# A helical minibinder against a Tudor domain-containing protein

A single tryptophan, set in a loop, marks this binding site on a Tudor domain-containing protein from *Ciona intestinalis*. The binder is a 77-residue miniprotein. All structures and binding effects described here are inferred by computation, and none has been observed experimentally.

Target sequence: MSHETLEADTCAIVRVIMLLKDRDFYAHVIKKSTTNFTQDFSLVPEKLLELTKDMKTYYSKNRRMFGPVAPTCGEMFVVIHELTFCRVAVLQLSSFTSIRVKVYLVDYGTTLWLNTDKLLPMVEAFIHLPAQAVHCTNIFEHSIIKKVANMETYAVRVWESLPVVDSPVPLTLLFKISN

Starting binder: MKKITKKEEEKDEEKMKIIESMIDALPPFVNIKDPIIREKAIEVIDEIEEEIEEVKGDEKVKKRLKRKLEMVKKQVN

Computed backbone of the complex, before any changes:
């Protein structure tokens, strides 16, 4: 499964969904610019709500009991977390018990330990949407934006990521849009 | 009276590069259709102008940054 991307040397509008340590955070992408200054921003459609509704419909209609699973690292499933159907990737199996797994909620950035009996089987229809949580880092503090705040929306400039696997997308925060 | 260390000079140079990057990124936002976003982008022009005046460093670079910002101001509709 792919993940949502931000291209180096572009601009975007992002919503912070989870603050992390230091200057890192997860965000959802709201709009992206092109590298061509003569074009307007393209709206990034927020398909996550539609996907969530589709998952709820699918798993409600398939009332047969889902059998036990033997998950492996990197395998994808669906879970219900806080009353919401969420896509997850298995990060780690418990070394202490065969019934616990650590999972990553690919659309929210959250990591959880849960029992394997909570895992619903993934279907192909639900993997086409890129993972929506984008790992970002605020590379420059300046007096205009003094602190990144959770659930706020910002205009950002995107920089080139380090050539390290899973490095966060480096951003400069330009201004706050909300409030 | 002022003593600027090499580390402080490097930080000021980095700050000027970041300011320049912000100015270069403004045109898409000052022309965006959404009036709320456009208003916020226009407001930040004044704040960037203040940052340029406050940053210490090469006056030729500061003059270039001021000129770039003036060009952005002319693009505002």
């Amino acid at each position: 499964m792919s993940h949502e991307t931000l291209e180096a040397d572009t601009c975007a509008i992002v919503r912070v969904i989870m603050l992390l340590k230091d200057r890192d955070f997860y965000a959802h992408v709201i709009k992206k610019s092109t590298t061509n200054f003569t074009q307007d921003f393209s709206l990034v459609p927020e398909k996550l709500l539609e996907l969530t509704k589709d998952m709820k419909t699918y798993y409600s209609k398939n009332r047969r009991m889902f059998g036990p699973v033997a998950p492996t690292c990197g395998e994808m499933f669906v879970v219900i977390h806080e009353l919401t159907f969420c896509r997850v990737a298995v990060l780690q199996l418990s070394s202490f018990t065969s019934i616990r797994v650590k999972v990553y909620l690919v659309d929210y950035g959250t990591t959880l330990w849960l029992n394997t009996d909570k895992l619903l089987p993934m279907v192909e229809a639900f993997i086409h949407l890129p993972a929506q949580a984008v790992h970002c880092t605020n590379i420059f503090e300046h007096s205009i934006i003094k602190k990144v705040a959770n659930m706020e929306t910002y205009a950002v400039r995107v920089w080139e990521s380090l050539p390290v696997v899973d490095s966060p997308v480096p951003l400069t925060l330009l201004f706050k849009i909300s409030n | 009276m002022k003593k600027i260390t090499k580390k402080e000079e490097e930080k000021d140079e980095e700050k000027m590069k970041i300011i320049e990057s912000m100015i270069d990124a403004l045109p898409p936002f000052v022309n965006i259709k959404d009036p709320i976003i456009r208003e916020k982008a226009i407001e930040v022009i004044d704040e960037i102008e203040e940052e340029i005046e406050e940053v210490k460093g090469d006056e030729k670079v500061k003059k270039r940054l001021k000129r770039k910002l003036e060009m952005v101001k002319k693009q505002v509709n």

The binder meets the target with two helices and the loop between them. Every substitution is in the binder, and each mutant is compared with the baseline, the best design so far.

## The binding faces of the helices

What happens when Ile18 to Val in helix 1 is combined with Ala41 to Pro in helix 2?

Result: The mutant ranks far lower, with no reliable binding mode. In the baseline, Ile18 rests on target Phe140 and Ala41 on target Phe175. Valine shortens the reach and proline tends to break helices, so either could be responsible.

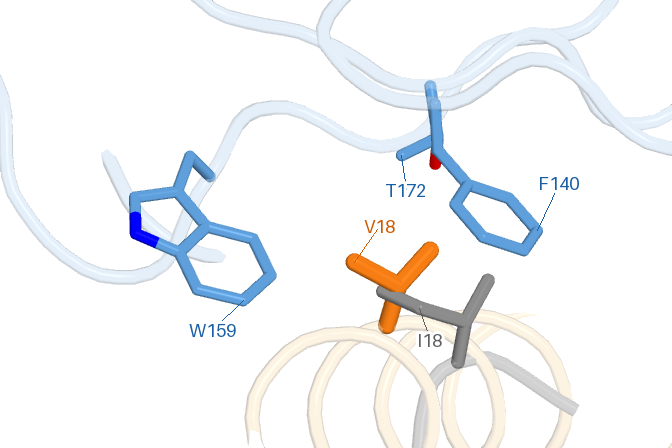
Ile18 to Val near target Phe140, Trp159 and Thr172, with the old side chain gray, the new one orange and target residues blue. Each close-up shows one of several predicted models, with close polar atoms joined by dashes; only those that persist from model to model count as bonds in the text.

How do Ala25 to Val and Phe29 to Met, both in helix 1, fare?

Result: Predicted affinity is much lower, and the placement becomes uncertain. Ala25 normally lies against target Arg157 and Leu174, while Phe29 nestles among target residues including Cys11, Ile13, Leu174 and Phe175. Valine may crowd its spot, and methionine lacks the flat ring.

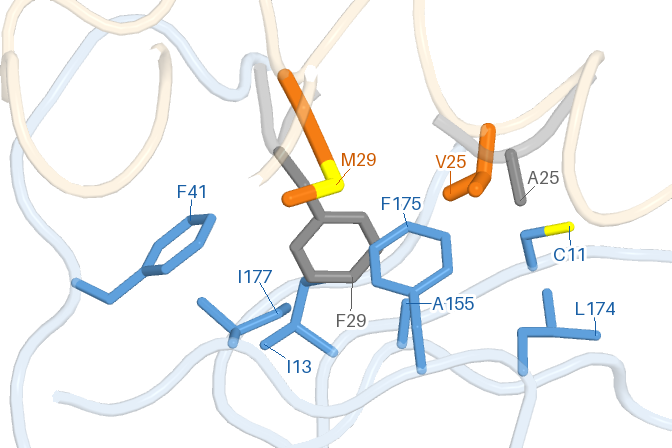
Phe29 to Met and Ala25 to Val near target Cys11, Leu174 and Phe175.

What about Leu26 to Phe with Phe29 to Ile?

Result: This pair is predicted to be very harmful, leaving no dependable pose. The ring leaves the hydrophobic pocket for position 26, where leucine only grazes target Phe175. It apparently cannot compensate from there.

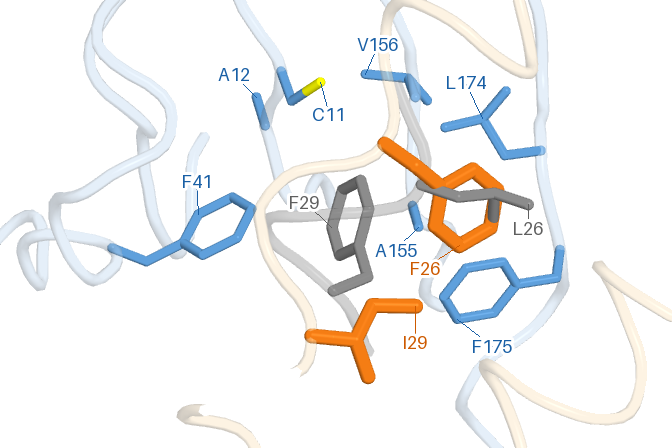
Phe29 to Ile and Leu26 to Phe, overlaid on the baseline pose, near target Cys11, Leu174 and Phe175.

What follows from Phe29 to Leu plus Ile32 to Gly in the loop?

Result: The mutant ranks lower. Leu29 touches only target Phe37 and Phe175, Gly32 gives up isoleucine's contact with target Phe41, and the binder shifts. Lost hydrophobic packing is a plausible cause, though the substitutions cannot be separated.

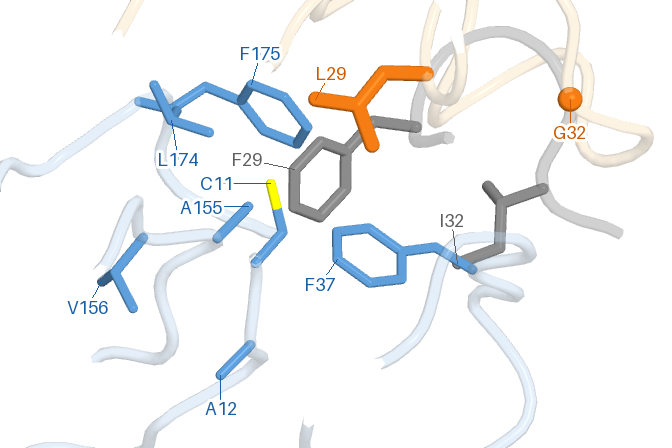
Phe29 to Leu and Ile32 to Gly near target Cys11, Phe37 and Phe175.

## The rim and center of the interface

How does helix 2 respond to Glu47 to Ala and Ile48 to Glu?

Result: The combination is computed to be highly unfavorable, with no settled pose. Baseline Glu47 packs against target Ile144, which Ile48 just brushes. Alanine may be too short, or the new charge at 48 may disturb the binder's own packing.

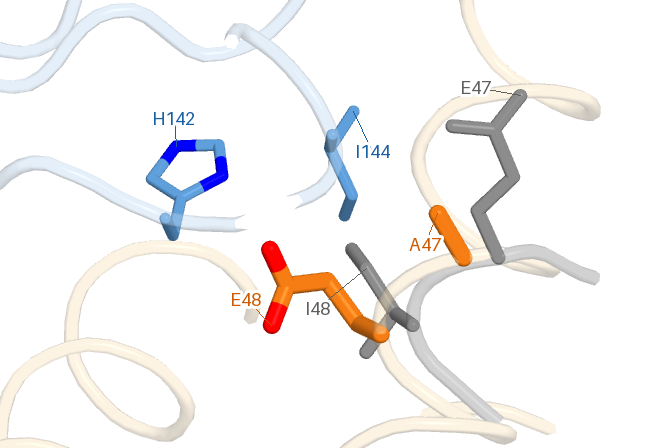
Glu47 to Ala and Ile48 to Glu, overlaid on the baseline pose, near target His142 and Ile144.

What is the effect of Pro28 to Phe in helix 1 and Lys40 to Phe in helix 2?

Result: Predicted affinity is lower. Phe28 keeps target Phe37 and trades Phe41 for Cys11 and Ser33, while Phe40 extends beyond target Phe175 to Ile177 and Ser178. Binder Phe29 also loses target Phe41. The added contacts do not explain the decline.

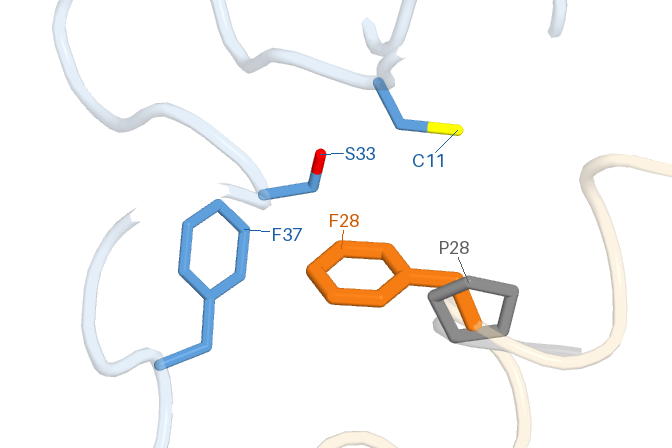
Pro28 to Phe, with the baseline overlaid on the new pose, near target Cys11, Ser33 and Phe37.

How do Ile18 to Met and Ala25 to Ile perform together?

Result: They rank far lower, and no trustworthy pose emerges. Methionine alters the group facing target Phe140, while isoleucine puts bulk against target Arg157 and Leu174. Crowding at 25 is a suspect, but is not isolated here.

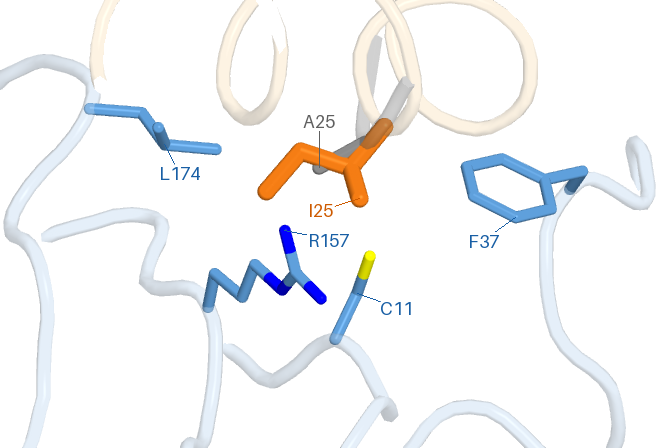
Ala25 to Ile near target Cys11, Phe37, Arg157 and Leu174.

What does Ala25 to Met do alone?

Result: It is predicted to be very harmful. Methionine keeps target Arg157 and reaches Thr10, Cys11 and Phe37, but loses Leu174. A small side chain probably lets the helix sit closer.

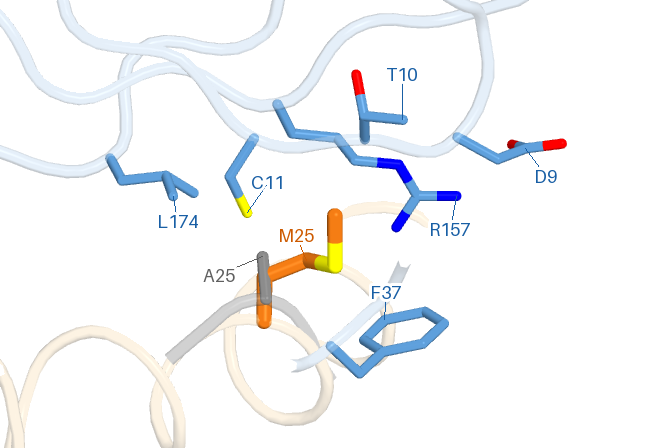
Ala25 to Met near target Thr10, Cys11, Phe37, Arg157 and Leu174.

What about reversing a charge in helix 1 with Lys15 to Asp?

Result: The mutant ranks lower. Lysine has no persistent target contact, whereas aspartate touches target His142, so the contacts offer no clear reason. Aspartate's low helix propensity may contribute.

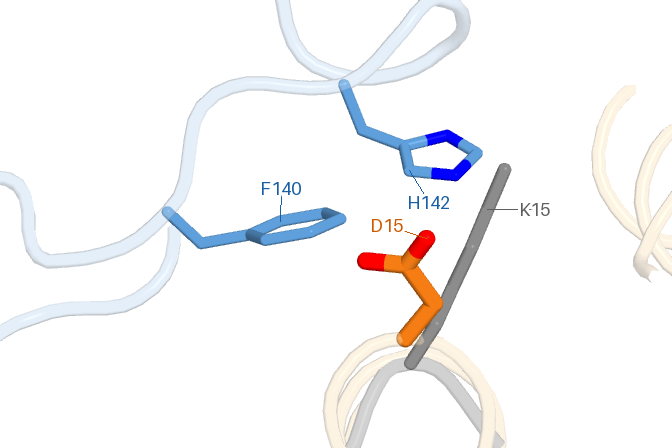
Lys15 to Asp near target Phe140 and His142.

## The middle of helix 1 and its surroundings

How does the isomer swap Leu26 to Ile fare?

Result: Predicted affinity is higher, and this mutant becomes the baseline. Isoleucine drops leucine's faint contact with target Phe175, so the benefit seems indirect. Binder Lys17, Ile18 and Met22 gain target Trp159, Ile139 and Phe140, respectively, while some packing on target Phe41 and Ile13 disappears. Helix 1 may settle differently.

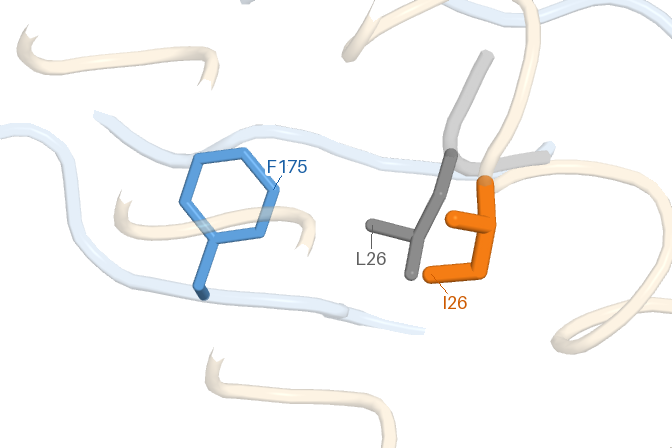
Leu26 to Ile near target Phe175.

What happens with Met22 to Lys and, in helix 2, Val44 to Met?

Result: The pair is computed to be strongly unfavorable, and the binding mode is unresolved. Baseline Met22 sits among target Phe140, His142, Thr172 and Leu174, where burying a charge would be costly. Val44 only skims target Leu174 and Phe175, but enlarging it could also matter.

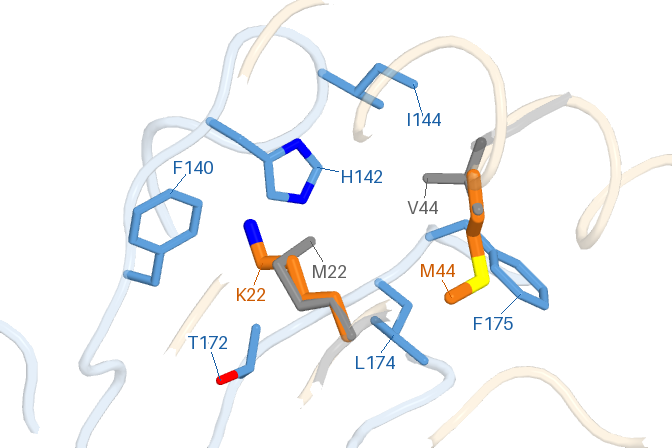
Met22 to Lys and Val44 to Met, overlaid on the baseline pose, near target Phe140, Leu174 and Phe175.

What is the effect of Ala25 to Val by itself?

Result: It ranks far lower, with no reliable placement. Alanine packs against target Arg157 in this baseline, and even two extra carbons appear too many. This fits the methionine and isoleucine mutants, and could account for the earlier pairing with Met29.

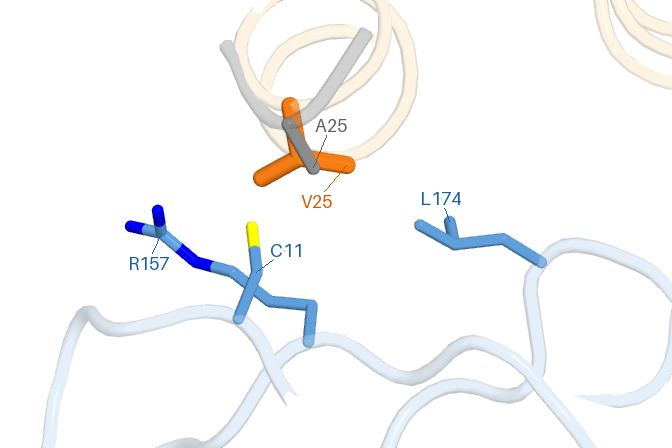
Ala25 to Val near target Cys11, Arg157 and Leu174.

How do Lys17 to Arg and Ser21 to Asn affect helix 1?

Result: Together they are predicted to be helpful, and both enter the baseline. Arg17 keeps target Trp159 and adds a salt bridge to Glu160. Asn21 exchanges serine's hydrogen bond with target Arg157 for bonds to Thr172 and the Val158 backbone, while packing on Arg157 and Trp159. Its amide, both donor and acceptor, suits this polar patch, though neither substitution can be credited alone.

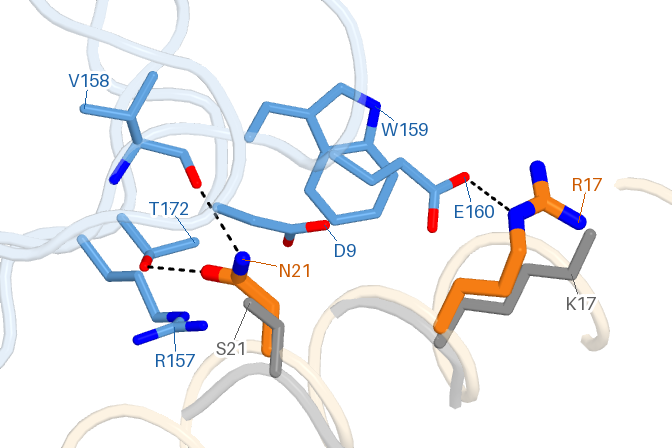
Ser21 to Asn and Lys17 to Arg near target Arg157, Val158, Trp159, Glu160 and Thr172.

## Around target Phe140 and Trp159

What comes of Ile18 to Leu with Glu51 to Pro in helix 2?

Result: Predicted affinity is much lower. Leu18 keeps target Phe140 but exchanges Ile139 and Trp159 for Ser143. Pro51 loses glutamate's contact with target Phe140, and binder Asn21 loses its bond to the target backbone. Altered packing, a distorted helix or both may be responsible.

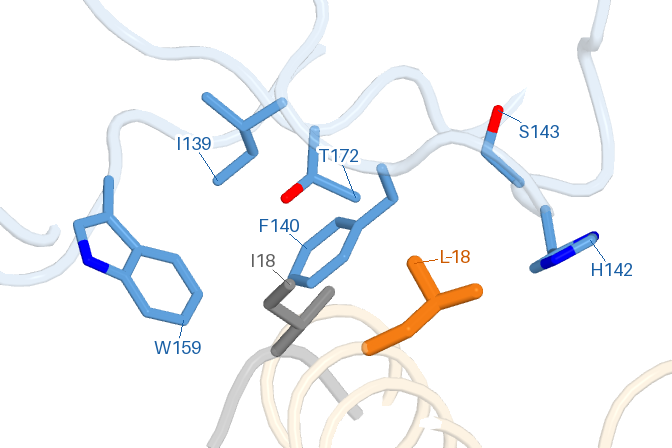
Ile18 to Leu near target Ile139, Phe140, Ser143 and Trp159.

What about Glu50 to Lys and Glu51 to Leu in helix 2?

Result: The mutant ranks higher and becomes the baseline. Leucine takes over glutamate's contact with target Phe140, plausibly a better match for an aromatic ring. Binder Glu47 gains a hydrogen bond to the target Ser143 backbone, while Asn21 loses its bond to target Thr172. Position 50 makes no lasting contact with either side chain, but its charge reversal could still contribute.

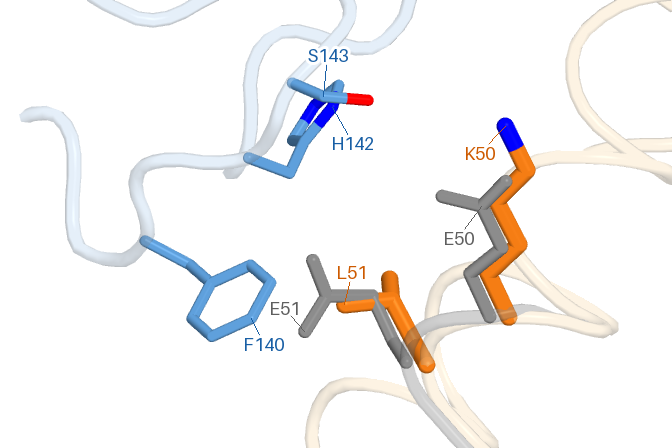
Glu51 to Leu and Glu50 to Lys near target Phe140, His142 and Ser143.

How do Ile4 to Pro and Glu14 to Tyr, early in helix 1, fare?

Result: They are predicted to be harmless, ranking about level, and are not kept. Position 4 has no steady target contact before or after. Tyr14 packs against target Trp159, which glutamate merely grazes, without evident net benefit.

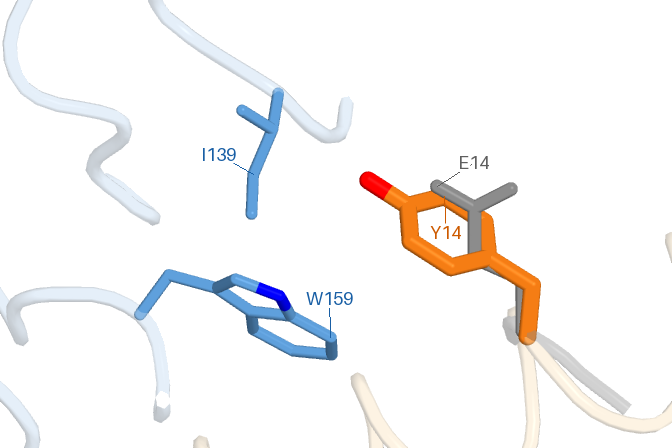
Glu14 to Tyr near target Ile139 and Trp159.

## What the target wants

The best design carries Lys17 to Arg, Ser21 to Asn, Leu26 to Ile, Glu50 to Lys and Glu51 to Leu. It ranks far higher than the start, with a confidently predicted interface.

Final binder: MKKITKKEEEKDEEKMRIIENMIDAIPPFVNIKDPIIREKAIEVIDEIEKLIEEVKGDEKVKKRLKRKLEMVKKQVN

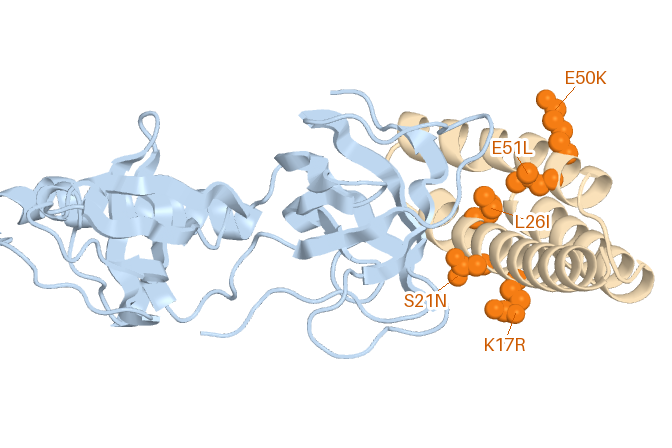
The final complex, with the target pale blue, the binder pale orange and side chains that differ from the start as orange spheres.

The predictions favor a hydrophobic center on the binder: small Ala25 against target Arg157 and Leu174, Ile18 and Met22 against target Phe140, and aromatic Phe29 in the pocket by target Cys11 and Phe175. Binder Ile37, Ala41 and Val44 also cover Phe175, and Ile26 helps, apparently indirectly. Of these preferences, only those at 25 and 26 rest on single substitutions.

At the rim, they favor Arg17 paired with target Glu160, Asn21 hydrogen-bonded to the target Val158 backbone, Glu47 bonded to target Ser143, and Leu51 on target Phe140, accompanied by Lys50.

They disfavor larger residues at 25 and aspartate at 15. On the weaker evidence of paired substitutions, they also argue against replacing Ile18 or Phe29, placing a charge at 22 or 48, adding rings at both 28 and 40, or putting proline into helix 2.